# Editing a nanobody against a BrnT family toxin

The target is a bacterial protein of the BrnT toxin family, and the binder is a nanobody of 119 residues.

Target sequence: MTGLRGKRWYFFVWDDDNEFHLSEHGVRFWEAEEVFFNPYVITPNKKKHGPNRYRIDGKTNGGRRLRLIFEDLGSSTARIITGWDL

Starting nanobody: QVQLVESGGGLVQPGGSLRLSCAASGSISNILLVGWYRQAPGEQRESVASMFSNGNTDYADSVKGRFTISRDNAKNTVALQMNSLKPEDTAVYYCHAIVRRGRENSEYWGQGTQVTVSS

Modelled complex:
């Protein structure tokens, strides 16, 4: 995976739009962030979804399995766009 | 504010062992992750070992089976046991923590401790 090797995300950008999109699937912002602090798998997004968008599969601290779509903003920062239960 | 202080670095022969320790103090009520990074001269700082708040661990491929991260929550310390050391492990090792503060996360680093593996 070019561009993502060795990367970690610790900081997240939230606004009314992405928080709302997650809430439509019953996903709280802190649950989405937790995925990045537990074991996960990242796959590249297809070009039709935009260049810097990636798919991450993982678990919340409570064991809830989620798939998230996020944008890598650099400097260990991500913008989570949407997500849902697996 | 969080302060992280490393100890335990030094000079060791290949095949030897060292144990690094990191003491955390300050406002540490909501730690999301603690761990160790290292940086060799001229290289980017890289993650070595991490421990998440639920106790799960993650290791760089180059250290799996040789390094073990552990923590003592009562003393707010994190340790890195480094066995079967190789010259390639020579680096400054930094303690690292991510702490949640409200809706934002804060990152903290220690000052670093030198580990030198040479024959």
């Amino acid at each position: 995976m070019t561009g993502l090797r060795g990367k970690r995300w610790y900081f997240f950008v939230w606004d009314d739009d992405n928080e709302f999109h997650l809430s439509e699937h019953g996903v709280r912002f802190w649950e989405a962030e937790e995925v990045f602090f537990n074991p996960y798998v990242i796959t590249p997004n297809k070009k039709k979804h935009g260049p810097n968008r990636y798919r991450i599969d993982g678990k919340t601290n409570g064991g809830r399995r989620l798939r998230l779509i996020f944008e890598d903003l650099g400097s260990s920062t991500a913008r989570i766009i949407t997500g849902w239960d697996l | 504010q969080v302060q992280l202080v490393e100890s335990g670095g030094g000079l060791v022969q290949p095949g030897g062992s060292l144990r690094l320790s990191c003491a955390a103090s300050g406002s540490i009520s909501n730690i999301l992750l603690v761990g160790w990074y290292r940086q060799a001269p001229g290289e980017q700082r890289e993650s070595v070992a991490s421990m998440f708040s639920n106790g799960n661990t993650d290791y760089a491929d180059s250290v799996k089976g040789r390094f073990t991260i552990s923590r003592d929550n009562a003393k707010n310390t994190v340790a890195l046991q480094m066995n079967s050391l190789k010259p390639e492990d020579t680096a400054v090792y930094y303690c690292h923590a991510i702490v949640r503060r409200g809706r934002e996360n804060s990152e903290y680093w220690g000052q670093g401790t030198q580990v030198t593996v040479s024959s």

The site spans the target's strand residues Phe11 and Phe12, helical residues Glu19, Phe29, Glu33, Phe36 and Phe37, and loop residues Arg8, Tyr10, Trp14, Asn38, Pro39 and Asn61. The nanobody meets it with its three binding loops, CDR1, CDR2 and CDR3, and with framework residue Tyr37. Numbering is sequential along each chain and follows no antibody scheme.

Every structure and binding outcome here is computed, and none is measured. Each variant edits the nanobody and is compared with the running best, initially the starting design.

## Ile98Val

The binder's Ile98, in CDR3, rests against the target's Tyr10 and Phe37. If we swap in valine, does the predicted hold change? Not really; it is about the same.

Val98 reaches both rings, although the binder's Phe52 loses contact with the target's Pro39. A slightly smaller hydrophobic side chain seems sufficient here. The running best keeps isoleucine.

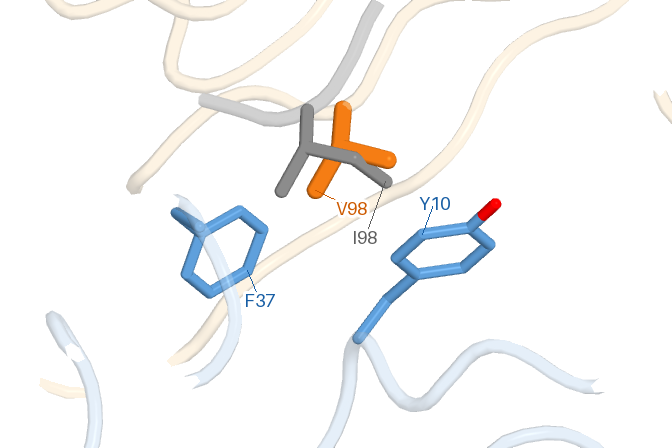
Ile98Val beside the target's Tyr10 and Phe37, with the old side chain gray, the new one orange and target residues blue. In every panel, a dashed line is a polar contact in that particular model; the text counts only contacts that most of the models share.

## Ile98Glu/Arg100Phe

This variant pairs glutamate at 98 with phenylalanine in place of CDR3's Arg100, which forms a salt bridge with the target's Glu33. Will the binder engage more strongly? No, far less strongly, by prediction.

No reliable binding pose emerges. Placing a charge against aromatic rings and removing a salt bridge could each be costly, and this variant cannot separate them. Both edits are dropped.

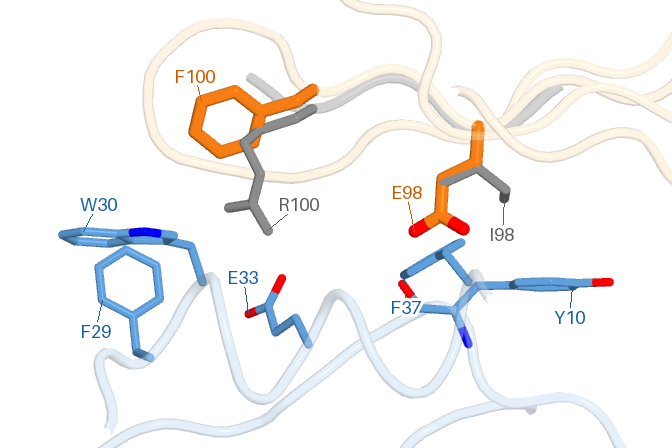
Ile98Glu/Arg100Phe laid onto the earlier design's pose, near the target's Tyr10, Glu33 and Phe37.

## Arg100Ile

Here Arg100, the partner of the target's Glu33, is the only residue edited. Is the isoleucine version a better binder than the running best? No, it is predicted to be far poorer.

The model cannot place the binder with confidence. Isoleucine has neither arginine's reach nor its charge, so the lost pairing with Glu33 is the likely cause. Arg100 stays.

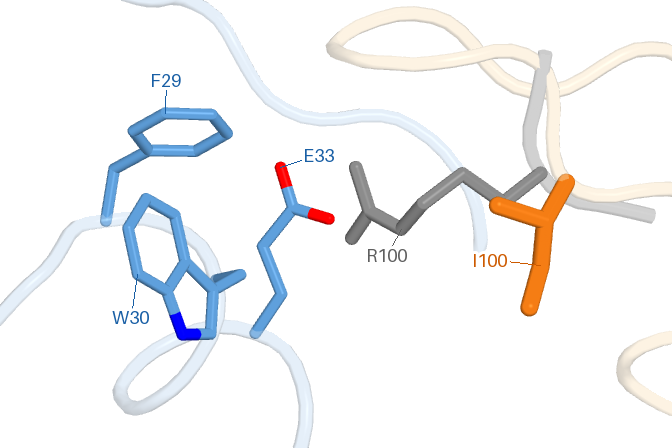
Arg100Ile near the target's Phe29, Trp30 and Glu33.

## Glu107Arg

The binder's Glu107, in CDR3, lies against the target's Phe11. Does reversing its charge belong under stronger binder, weaker binder or no change? The prediction is a weaker binder.

The pose becomes uncertain. Glu107 has no salt bridge to the target to lose, so its contacts do not explain the drop. The edit is discarded.

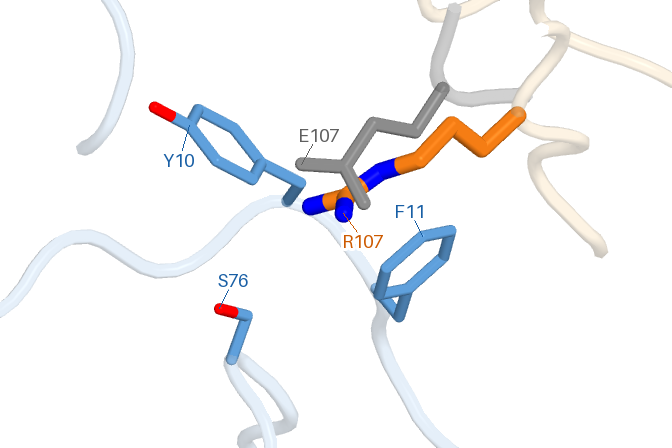
Glu107Arg near the target's Tyr10, Phe11 and Ser76.

## Leu32Trp

In CDR1, Leu32 leans on the target's Phe37. Which direction does predicted binding move with tryptophan there? Downward.

There is no dependable pose to inspect, but the broad, rigid ring system may be too bulky for a space that leucine fits. Leu32 remains.

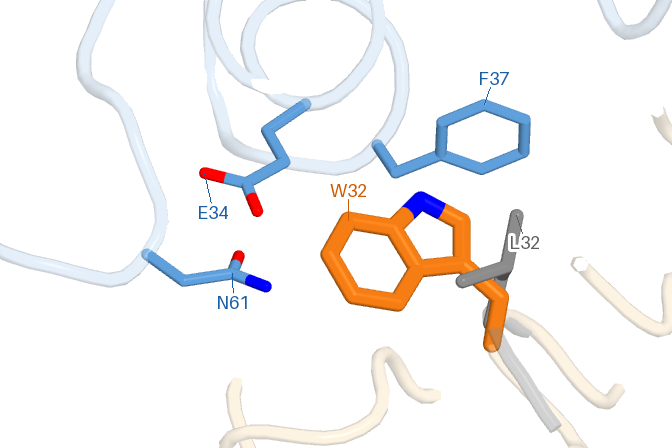
Leu32Trp laid onto the earlier design's pose, near the target's Glu34, Phe37 and Asn61.

## Phe52Val/Arg100Phe

Phe52, in CDR2, touches the target's Phe37, Asn38 and Pro39, while Arg100 pairs with Glu33. With valine and phenylalanine in their places, does the binder hold on any differently? Yes, it is predicted to lose much of its hold.

The binder finds no convincing placement. Since replacing Arg100 alone is already so costly, we learn little about valine at 52. Neither edit is kept.

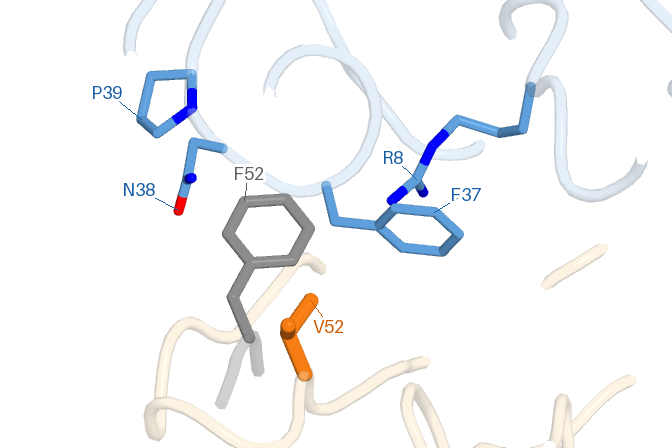
Phe52Val beside the target's Arg8, Phe37, Asn38 and Pro39.

## Asn56Tyr

The binder's Asn56, in CDR2, sits against the target's Pro39. Will tyrosine let it engage more strongly? Yes, more strongly in the model.

Tyr56 keeps the Pro39 contact while the binder's Phe52 gives it up, and the binder's Asn105 gains contact with the target's Phe11. Aromatic faces stack well on proline rings, which plausibly explains the gain. This variant becomes the running best.

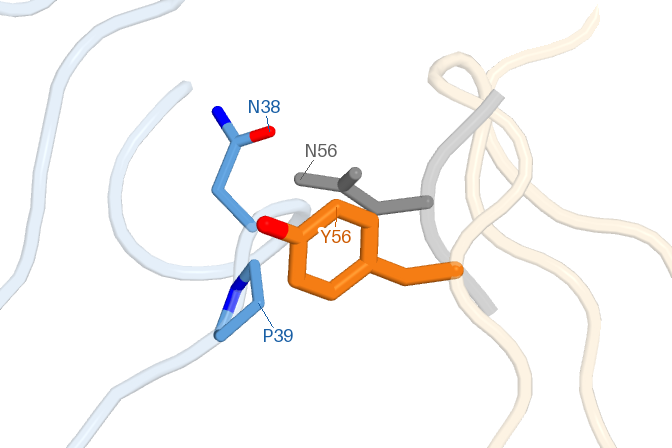
Asn56Tyr beside the target's Asn38 and Pro39.

## Ser50Lys/Tyr56Arg

In CDR2, Ser50 only grazes the target's Arg8, and Tyr56 covers Pro39. Does putting lysine and arginine there make a better binder? No, a much poorer one is predicted.

Both new positive charges land near Arg8, so repulsion is a likely cause, though neither edit is tested alone. Lys50 hydrogen-bonds to the target's Tyr10, while the binder's Tyr37 loses its own bond to that residue. The binder's Asn105 trades its Phe11 contact for a hydrogen bond to Glu33. The running best is unchanged.

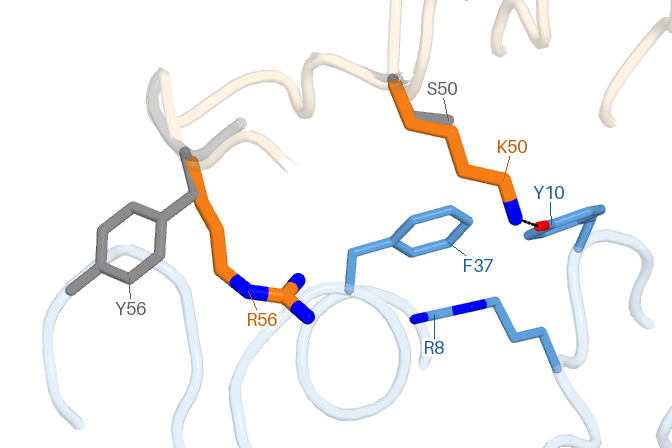
Ser50Lys/Tyr56Arg near the target's Arg8, Tyr10 and Phe37, with the old binder laid onto the new pose.

## His96Thr

His96, at the base of CDR3, presses against the target's Tyr10. Is the threonine variant stronger, weaker or unchanged? Much weaker, according to the calculation.

Thr96 makes no lasting contact with the target. The binder's Tyr37 also loses its hydrogen bond to Tyr10, and Ile98 leaves the target's Phe37. The histidine ring probably helps seat Tyr10 and thereby supports the surrounding contacts. His96 stays.

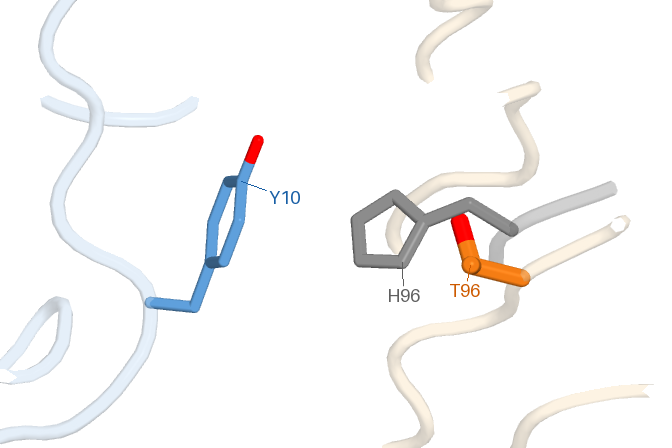
His96Thr beside the target's Tyr10.

## Leu32Tyr

We return to Leu32 and its contact with the target's Phe37. Which way does tyrosine move the computed binding? Downward.

Tyr32 still touches Phe37 and adds a hydrogen bond to the target's Glu33, and the binder's Phe52 picks up Arg8. However, Arg100 loses its salt bridge to Glu33. The larger side chain seems to gain its bond at the expense of a more valuable one, and the edit is dropped.

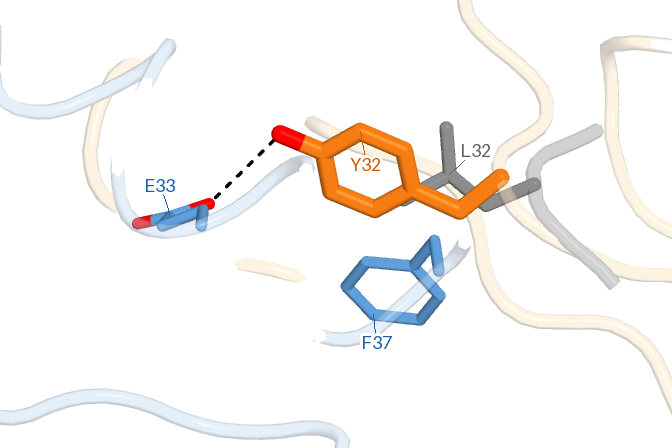
Leu32Tyr beside the target's Glu33 and Phe37.

## Asn54Met

Asn54, in CDR2, hydrogen-bonds to the target's Asn38. If we swap in methionine, does the predicted hold differ? Yes, the binder holds on better.

Met54 gives up the hydrogen bond and settles against the target's Asn61, while the binder's Phe52 gains contact with Arg8. A hydrogen bond that water could also supply may be worth less than the surface a long, flexible side chain covers. The running best now carries Asn54Met/Asn56Tyr.

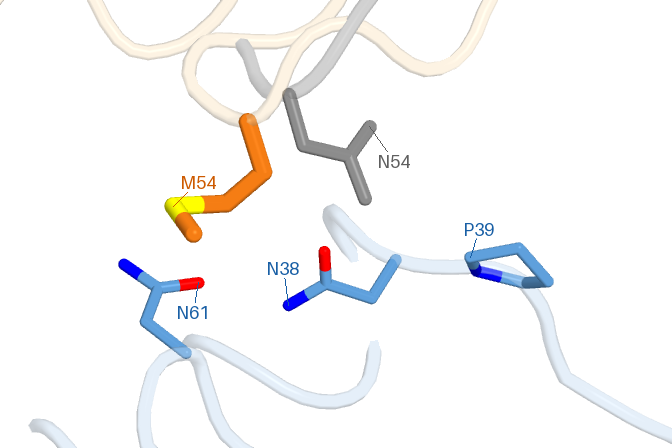
Asn54Met near the target's Asn38, Pro39 and Asn61.

## Ile98Val alongside Met54 and Tyr56

In this running best, Ile98 still touches the target's Tyr10 and Phe37. Will valine now give stronger engagement? No, the predicted strength is about the same.

Val98 keeps Tyr10 but no longer reaches Phe37, which suggests that this position can spare the Phe37 contact. Isoleucine is retained.

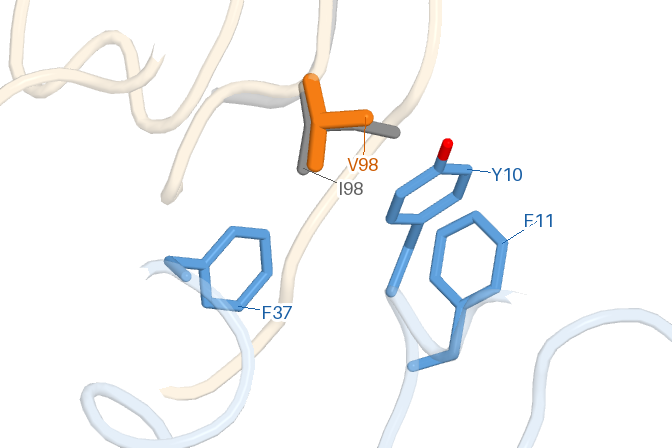
Ile98Val near the target's Tyr10, Phe11 and Phe37.

## Leu33Gly/Ser106Pro

CDR1's Leu33 nestles against the target's Tyr10 and Phe37, and CDR3's Ser106 just brushes Phe11. Is the version with glycine and proline a better binder? No, it is expected to be far poorer.

No trustworthy pose results. Glycine removes a hydrophobic side chain, and proline may distort the CDR3 backbone, so either could be responsible. Both are discarded.

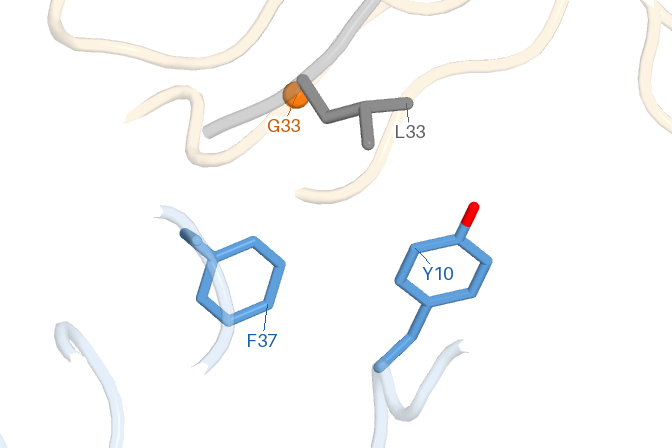
Leu33Gly beside the target's Tyr10 and Phe37.

## Leu32Tyr alongside Met54 and Tyr56

Leu32 still rests on the target's Phe37. In this setting, should tyrosine be sorted as stronger, weaker or no change? Weaker, by prediction.

Tyr32 again touches Phe37 and bonds to Glu33, and the binder's Arg100 switches from Glu33 to the target's Glu34. Elsewhere on the binder, Ser50 gains a hydrogen bond to Arg8, Phe52 loses its Arg8 contact, and Arg103 meets Trp14. The new contacts apparently fail to make up for displacing Arg100, so Leu32 stays.

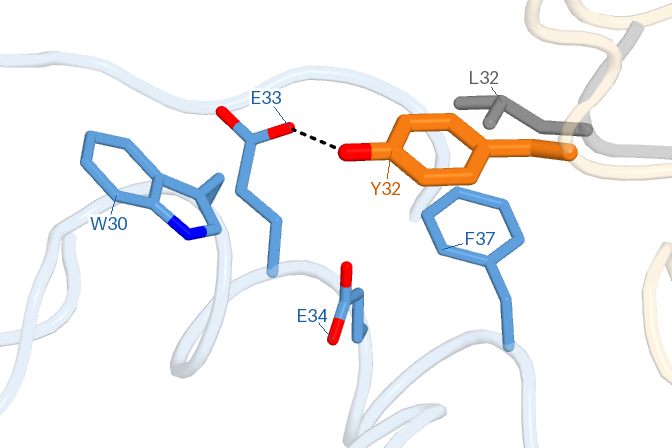
Leu32Tyr near the target's Trp30, Glu33, Glu34 and Phe37.

## Arg100Gly/Glu107Met

Arg100 pairs with the target's Glu33, and Glu107 lies along Phe11. Where does predicted binding go with glycine and methionine in their places? Steeply downward.

The model settles on no clear pose. Losing Arg100 could account for this, as in earlier variants, so methionine's effect is unknown. Neither edit goes forward.

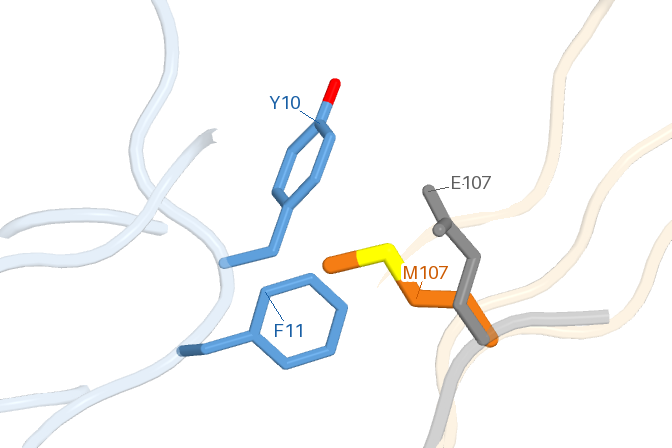
Glu107Met laid onto the earlier design's pose, near the target's Tyr10 and Phe11.

## Phe52Trp/Tyr56Arg

The binder's Phe52 now touches the target's Arg8 and Phe37, and Tyr56 lies on Pro39. Do tryptophan and arginine change the hold? Yes, the modelled hold is far weaker.

Both new residues keep those partners, but the binder's Tyr37 loses its hydrogen bond to the target's Tyr10. Extra bulk at 52 or positive charge at 56 may shift the fit. Both variants carrying Arg56 fare badly, though each includes another edit. The running best stands.

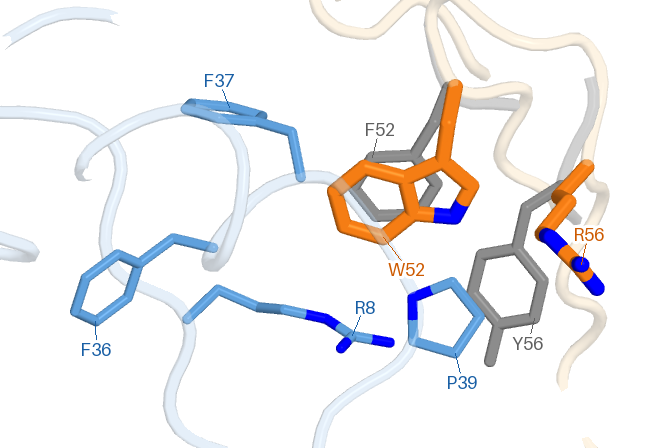
Phe52Trp/Tyr56Arg near the target's Arg8, Phe36, Phe37 and Pro39.

## Leu33Phe

Leu33 contacts the target's Tyr10 and Phe37. Will an aromatic ring here engage them more strongly? No, binding is predicted to be less strong.

Phe33 touches the same residues, so the contacts alone offer no explanation. Its rigid ring may crowd the space. The edit is not kept.

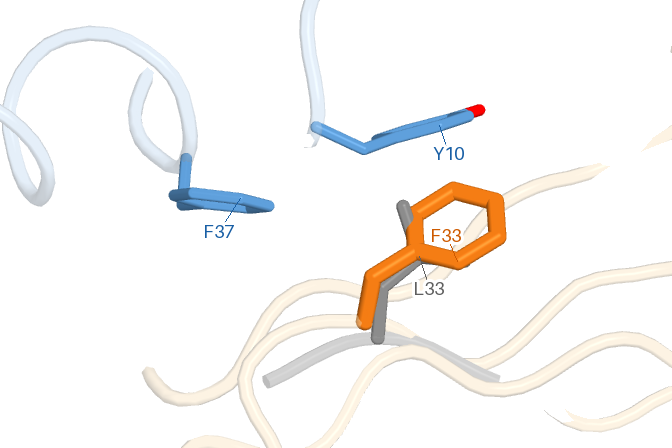
Leu33Phe beside the target's Tyr10 and Phe37.

## Ser106Asn

Ser106 makes only glancing contact with the target's Phe11. Is the asparagine version a better binder than the running best? No, the two are predicted to be on par.

Asn106 skims Phe11 just as lightly, which suggests that a polar side chain here contributes little directly. Serine remains.

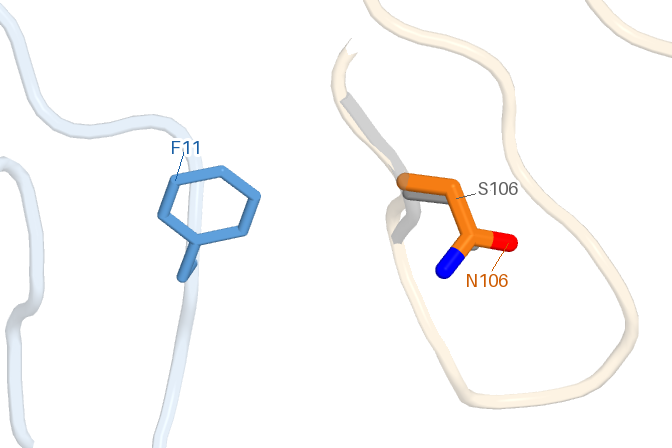
Ser106Asn beside the target's Phe11.

## Leu33Val/Ser106Val

This variant puts valine in place of both Leu33, against the target's Tyr10 and Phe37, and Ser106, at the edge of Phe11. Is it stronger, weaker or unchanged? The prediction is a stronger binder.

Val33 retains only Tyr10, and Val106 has no persistent target contact. The binder's Ile98 shifts from Phe37 to Phe11, and Tyr56 gains a hydrogen bond to the target's Arg8. A smaller residue at 33 may let the interface settle, or valine at 106 may steady CDR3, but neither can be credited alone. Both edits join the running best.

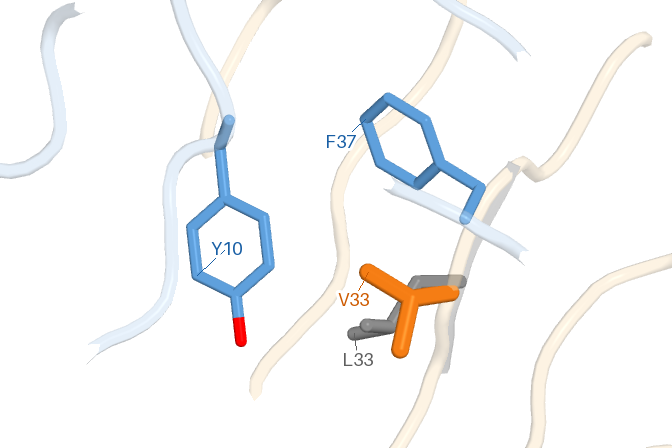
Leu33Val beside the target's Tyr10 and Phe37.

## The best design overall

The best design carries Leu33Val/Asn54Met/Asn56Tyr/Ser106Val. It is predicted to bind far better than the starting nanobody, and its modelled interface is confident.

Final nanobody: QVQLVESGGGLVQPGGSLRLSCAASGSISNILVVGWYRQAPGEQRESVASMFSMGYTDYADSVKGRFTISRDNAKNTVALQMNSLKPEDTAVYYCHAIVRRGRENVEYWGQGTQVTVSS

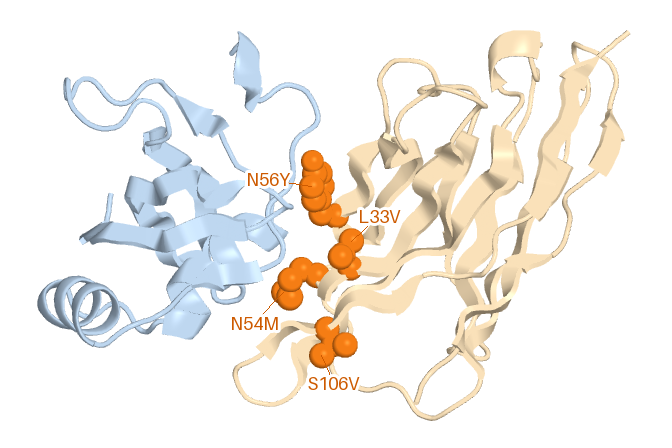
The whole final complex, with the target pale blue, the binder pale orange and side chains that differ from the start as orange spheres.

## What this target wants from a binder

The predictions favor a binder that surrounds the target's Tyr10, with a histidine ring at 96, a hydrogen bond from Tyr37, and compact hydrophobic side chains at 33 and 98. They also favor Arg100 paired with the target's Glu33, and leucine at 32 against the target's Phe37.

In CDR2, the favored residues are methionine at 54 against the target's Asn61, and tyrosine at 56, which covers Asn38 and Pro39 and bonds to Arg8. The binder's Phe52 touches Arg8 and Phe37, though it is never edited alone. Its Asp58 and Arg103 form salt bridges with the target's Arg8 and Glu19, and Asn105 bonds to Tyr10's backbone, but the value of these contacts is untested. Position 106 appears tolerant of serine, asparagine or valine.

The predictions argue against replacing Arg100, shrinking His96, putting aromatic rings at 32 or 33, and reversing the charge of Glu107 beside the target's Phe11. Less certainly, they discourage positive charge near the target's Arg8. Above all, they favor new contacts that leave the grip on Tyr10 and the salt bridge to Glu33 intact.